A nanobody against the transcriptional regulator YhcF

The surface this nanobody covers is a largely hydrophobic patch of helices and loops, with a few polar side chains among the leucines. It belongs to YhcF, a GntR-family DNA-binding transcriptional regulator from Curtobacterium. All structures and binding effects here are computed estimates, still to be confirmed by experiment.

Target sequence: MIGSGAPTGADAIAELIRGQIAVGLLAPGARLPSVRQLARDMSVAPGTVAKAFQRLDAEGFVVTRLGSGTRVAERSGALPGAILDTLRRSVEDADRHNVGIEQLHAALDAMWAAEHPTPPE

Starting nanobody: DVQLVESGGGLVQAGGSLRLSCAASGFIFAFEVLYWGRQAPGKGREWVSFILLLIGNTAYASSVKGRFTISRDNAKNTLYLQMNNLKPEDTALYYCAKDDGGGSGPSFSWGQGTQVTVSS

The two are predicted to dock like this:
């Protein structure tokens, strides 16, 4: 997500996918791109993507079925239900008050920073 | 360095079509959520569409649903917006955006935009 020099190894790819599962961007049952397609999109060797998928499978984040590809596991590491419920309500309220996604993102970042202050520099 | 460069805008008659492009660099394209937004003269910024680039899931503002289609080519680091059945109220500066995310506050990277003008 951040900046140049993005990692391209199997661990890095697995972490990127794991992160998207954890925040709910990749919902349970969602189909991932094929190993070859993702390798092509990232300009990495197919073996690197295959290792990432194998690691995610071993960790229980995805399930691979013969001939049908790799999908996010139904019991994946999605956010706790209480957090998801709060987020759903926030999205609904934002819609009712014509608050756009950009404003909602900015508000969430500000709330997080206020509770987790980091010294400048 | 994140760069987002829009193109494809222009003048078109109501009912016409345009296809916008956004060339992107400086981040891992396939693992992003990218947005199209627009701003009409004298009005606030309005989101139009977004796409989860890894799996292709999309969402649209109600004002454009059924008329606009967001898509991408991950290998070319390019985001697209196909705009059909254009209306005068679609006249705006169109831009693509990336949420930079960070622990220290809100942050979005924006392109410079491409003007779309729909004449009646």

Numbering is sequential along each chain and follows no antibody scheme. Initially, binder Phe31 in CDR1, the first binding loop, nestles among target Leu16, Ile17, Leu38 and Met42. CDR2 covers target Leu25, Leu26, Leu32 and Pro33, while CDR3 reaches target Glu102, His105 and Ala106. Each variant edits the binder and is compared with the working design, the best so far.

What happens with p.Asp100Asn/p.Gly102Leu in CDR3?

Prediction: The ranking is essentially unchanged, and the working design stays. The pose shifts, but neither position holds a steady target contact before or after.

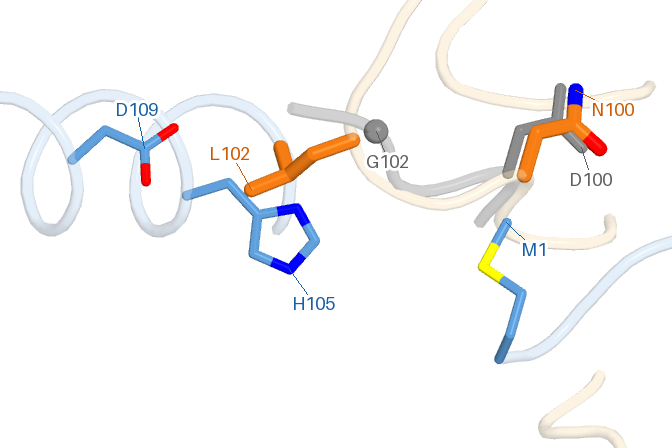
Binder p.Asp100Asn/p.Gly102Leu with target Met1, His105 and Asp109; old side chains are gray, new ones orange and target residues blue. In every panel, a dashed line is a polar contact in that particular model; some don't hold up in repeat predictions, and the text doesn't count them.

What about p.Val33Ile/p.Leu52Asp, in CDR1 and CDR2?

Prediction: A large predicted loss. Both original residues rest against target Leu25, and the variant cannot be placed reliably. A charged aspartate facing leucine is a likely cost, though the edits are not separated.

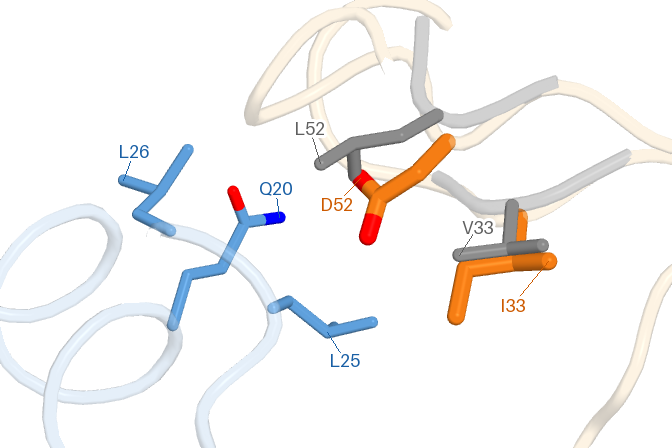
Binder p.Val33Ile/p.Leu52Asp, overlaid on the earlier pose, with target Gln20, Leu25 and Leu26.

How does p.Glu32Phe/p.Asp100Ala fare, replacing acids in CDR1 and CDR3?

Prediction: It ranks worse. Binder Glu32 only grazes target Gln20, and binder Asp100 has no regular partner. With the new pose uncertain, contacts do not explain the loss.

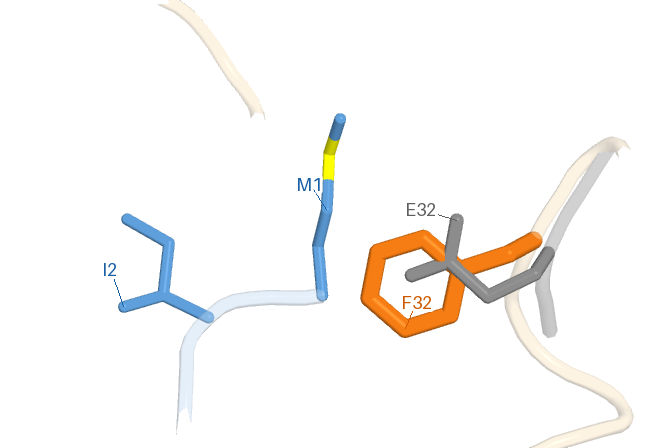
Binder p.Glu32Phe, overlaid on the earlier pose, with target Met1 and Ile2.

And p.Glu32Ala/p.Gly102Leu, in the same loops?

Prediction: The modelled interface improves, and this becomes the working design. In a shifted pose, binder Ala32 loses the glancing contact with target Gln20, while the new leucine brushes target Gln20, Val23 and Leu25. Binder Ile28 also meets target Met42. Added hydrophobic contact may help, but Leu102 brings no gain alongside Asn100 in the first variant, so neither edit earns sole credit.

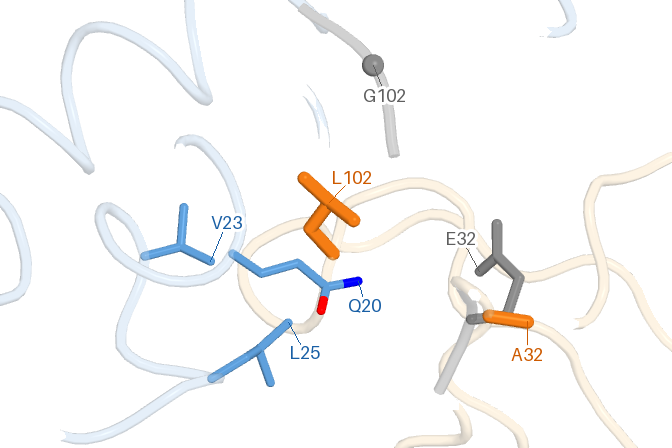
Binder p.Glu32Ala/p.Gly102Leu in the new pose, with target Gln20, Val23 and Leu25.

What does p.Ser104Pro/p.Phe108Leu do in CDR3?

Prediction: The modelled interface deteriorates. Proline settles against target Val91, replacing serine's faint contacts with target Val23 and Arg88, while binder position 108 has no steady partner either way. A new contact evidently does not guarantee a gain.

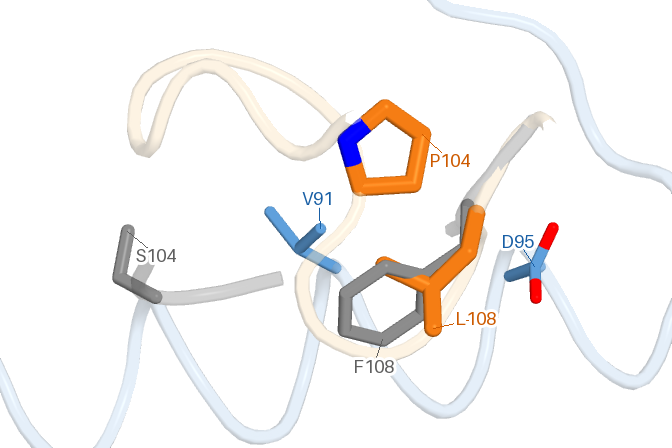
Binder p.Ser104Pro/p.Phe108Leu with target Val91 and Asp95.

What if p.Pro106Ala/p.Ser107Pro moves a proline along CDR3?

Prediction: No appreciable change, so neither edit is kept. Neither position engages the target before or after. Elsewhere, binder Leu102 closes on target Val23 as binder Val33 loosens from target Leu25, perhaps an even trade.

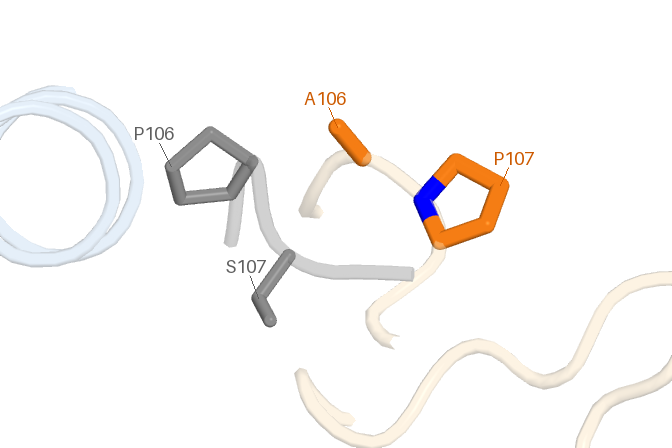
Binder p.Pro106Ala/p.Ser107Pro, with no target residue near enough to draw.

Where does p.Leu53Ile/p.Ser104Pro, in CDR2 and CDR3, rank?

Prediction: It ranks better, and both edits carry forward. Position 53 still lacks a steady partner, and proline gives up serine's light contacts. The pose shifts, losing the packing of binder Ile28 on target Met42 and binder Val33 on target Leu25. The contacts leave this gain unexplained.

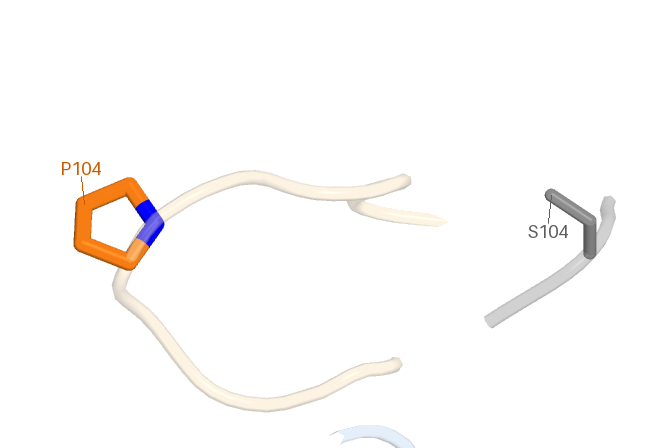
Binder p.Ser104Pro, with no target residue near enough to draw.

What follows from p.Phe31Gln/p.Leu52Val, in CDR1 and CDR2?

Prediction: The modelled interface deteriorates sharply, leaving no dependable pose. Binder Phe31 fills the target's hydrophobic cluster and makes a backbone hydrogen bond with target Gln20, while binder Leu52 covers target Leu25 and Leu26. Polar glutamine and shorter valine probably cover these greasy surfaces poorly.

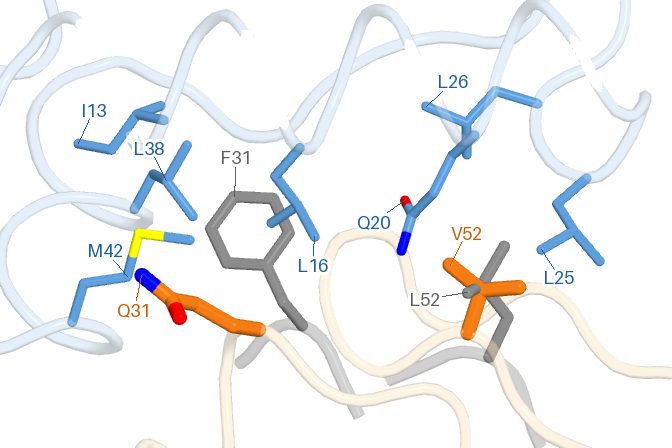
Binder p.Phe31Gln/p.Leu52Val with target Leu16, Gln20, Leu25, Leu26, Leu38 and Met42.

And p.Phe31Pro/p.Leu52His at those same positions?

Prediction: This ranks far worse too, and its placement is uncertain. Proline removes the aromatic ring and constrains the backbone, while histidine brings polarity toward target Leu25 and Leu26. Either could be responsible.

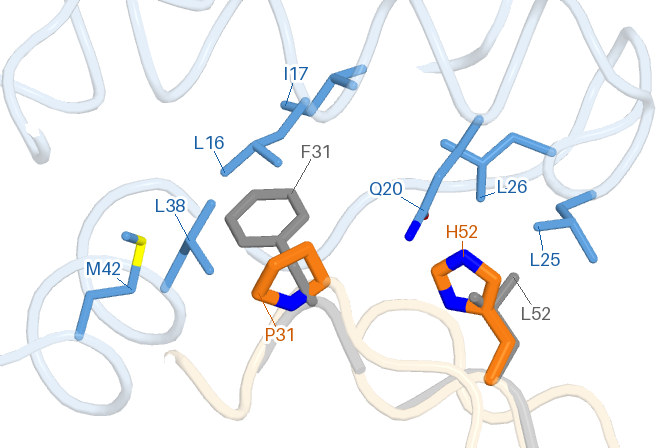
Binder p.Phe31Pro/p.Leu52His, overlaid on the earlier pose, with target Leu16, Ile17, Leu25, Leu26, Leu38 and Met42.

How does p.Asp99Lys/p.Asp100Asn fare, making CDR3 more positive?

Prediction: A predicted gain, giving a new working design. Neither position has steady contacts before or after, but the pose shifts and binder Leu102 now presses against target Gly19 and Val23. The benefit may be indirect, through how the loop sits on this helix.

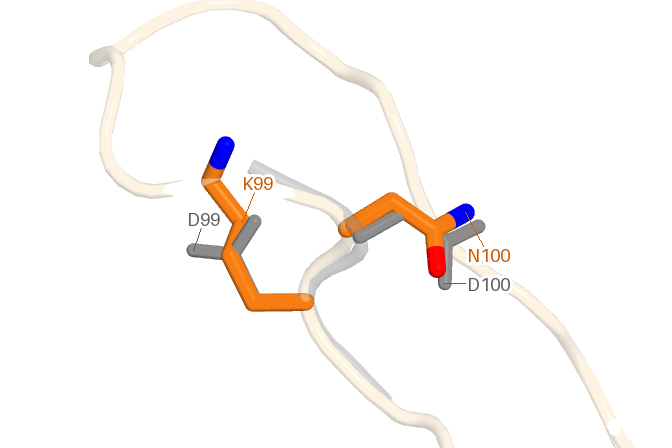
Binder p.Asp99Lys/p.Asp100Asn, with no target residue near enough to draw.

What comes of p.Val33Ile/p.Asn57Asp, in CDR1 and CDR2?

Prediction: The ranking holds about level, and the working design stays. The larger isoleucine lies against target Leu25, which valine only skims, yet the pair yields no net benefit. Binder position 57 remains without a steady partner.

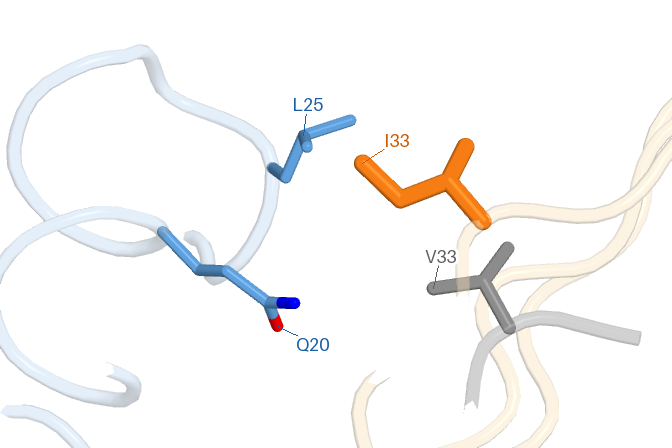
Binder p.Val33Ile with target Gln20 and Leu25.

What about p.Phe31Ser/p.Leu102Phe, removing a ring from CDR1 and adding one to CDR3?

Prediction: The predicted loss is large, and no reliable pose emerges. Small, polar serine probably cannot replace phenylalanine among the target's hydrophobic side chains. The new ring may also fit poorly where leucine meets target Gly19, Gln20 and Val23.

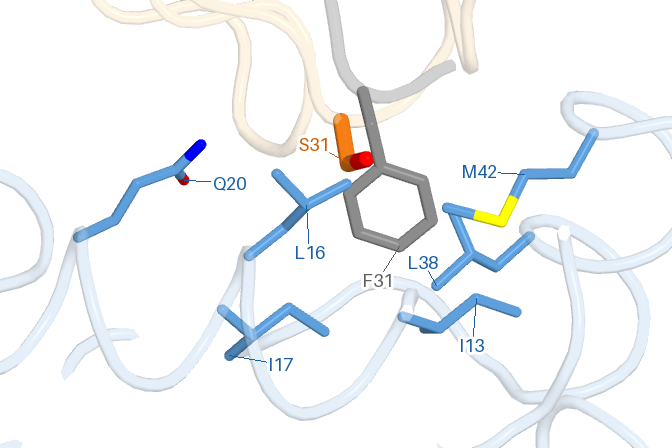
Binder p.Phe31Ser with target Ile13, Leu16, Ile17, Gln20, Leu38 and Met42.

How does p.Val33Ile/p.Ser107Pro, in CDR1 and CDR3, compare?

Prediction: It ranks far worse. Isoleucine again reaches target Leu25 and binder position 107 stays unengaged, but binder Leu102 loses its hold on target Gly19 and Val23, a possible cause. Each edit appears earlier in a neutral variant, so context seems to matter.

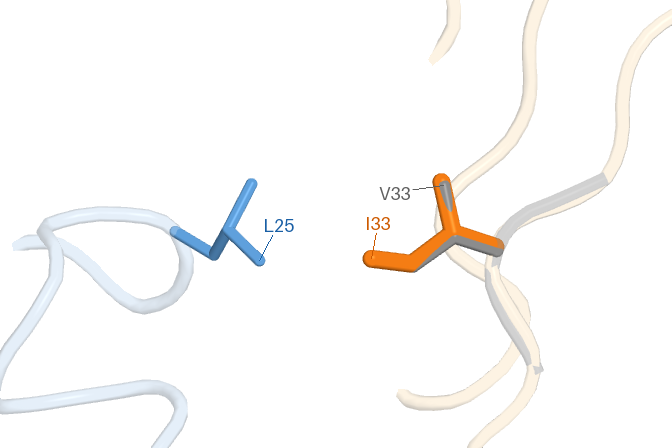
Binder p.Val33Ile with target Leu25.

What does p.Gly26Ile/p.Phe31Ala do in CDR1?

Prediction: The modelled interface deteriorates greatly. Isoleucine loses glycine's fleeting contact with target Ile2. Alanine keeps the backbone hydrogen bond to target Gln20 but none of the ring's packing. In the shifted pose, binder Ile28, Ala30 and Leu54 reach target Leu16, Met42 and Ile17 respectively, apparently without making up for the ring.

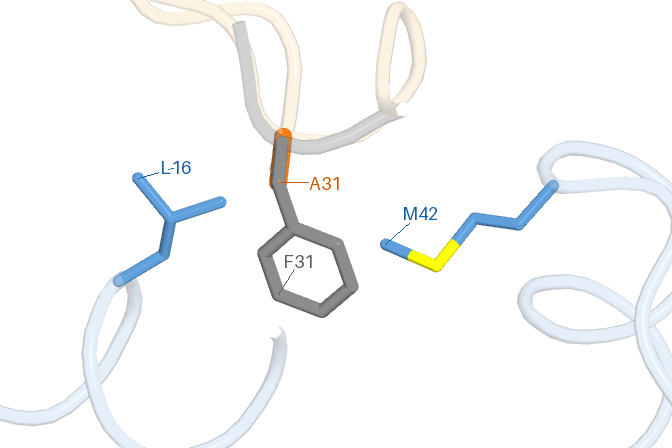
Binder p.Phe31Ala with target Leu16 and Met42.

And p.Ile53Pro/p.Pro106Ser, in CDR2 and CDR3?

Prediction: A large predicted loss, with no trustworthy pose. Neither original residue steadily touches the target, so contacts offer no explanation. Proline at 53 might distort the loop presenting binder Leu52, Leu54 and Ile55.

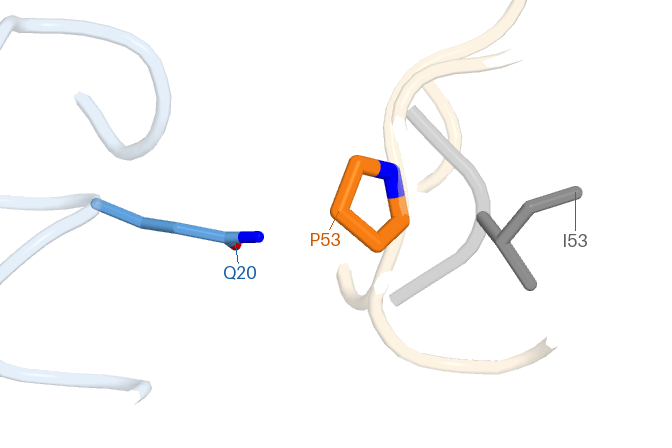
Binder p.Ile53Pro, overlaid on the earlier pose, with target Gln20.

Where does p.Ile28Trp/p.Ile55Thr, in CDR1 and CDR2, land?

Prediction: It ranks worse. In the working design, binder Ile28 is back against target Met42; tryptophan adds target Ala12, Ile13 and Leu16 as the pose shifts. However, threonine merely brushes target Leu26 and Arg31, where isoleucine sits snugly on target Leu26 and Leu32. That lost hydrophobic packing may outweigh the tryptophan's additions.

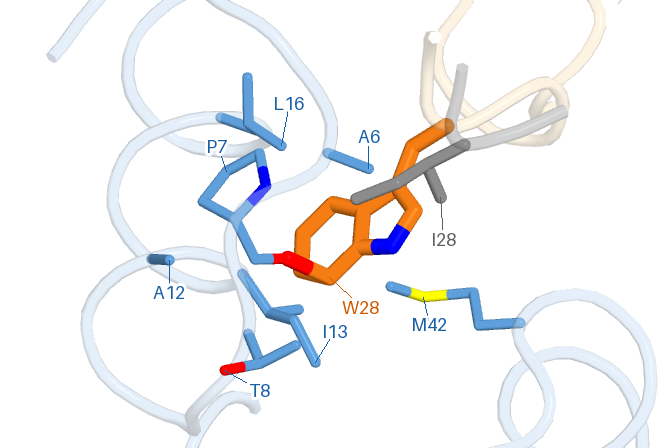
Binder p.Ile28Trp with target Ala12, Ile13, Leu16 and Met42.

What happens with p.Ala30Tyr/p.Leu102His, in CDR1 and CDR3?

Prediction: The variant ranks far worse and cannot be positioned with confidence. Binder Ala30 lightly touches target Leu38, Asp41 and Met42, where tyrosine may be too bulky. Histidine may also be too polar to replace leucine against target Gly19 and Val23.

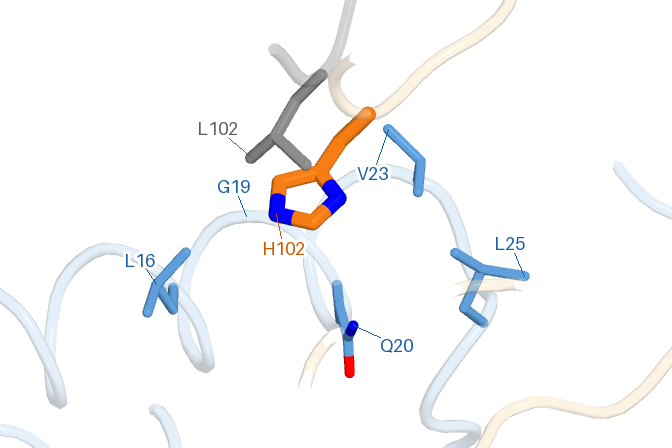
Binder p.Leu102His with target Leu16, Gly19, Gln20, Val23 and Leu25.

The best design overall carries p.Glu32Ala/p.Leu53Ile/p.Asp99Lys/p.Asp100Asn/p.Gly102Leu/p.Ser104Pro. It ranks far better than the start, and its interface is predicted with confidence.

Final nanobody: DVQLVESGGGLVQAGGSLRLSCAASGFIFAFAVLYWGRQAPGKGREWVSFILILIGNTAYASSVKGRFTISRDNAKNTLYLQMNNLKPEDTALYYCAKKNGLGPGPSFSWGQGTQVTVSS

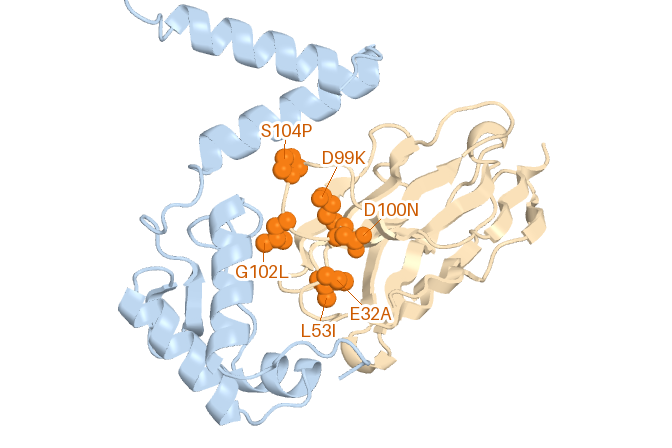
The final complex, with the target pale blue, the binder pale orange and side chains that differ from the start as orange spheres.

What, then, does this target want from a binder? The predictions favor hydrophobic side chains from all three loops. Binder Phe31 supplies an aromatic ring for target Leu16, Ile17, Leu38 and Met42, with binder Ile28 alongside. Aliphatic Leu52, Leu54 and Ile55 of the binder cover the target loop from Leu25 to Pro33, and binder Leu102 lies against target Gly19, Gln20 and Val23. The binder's framework Asn74 adds a hydrogen bond to target Asp41.

The predictions also favor a design without acids at binder positions 32, 99 and 100, though removing an acid does not always help. They argue against small or polar residues at binder position 31, shorter or polar ones at 52 and 55, proline at 53, and rings at 30 or 102. Because every variant pairs two edits, each of these single-position preferences remains an inference.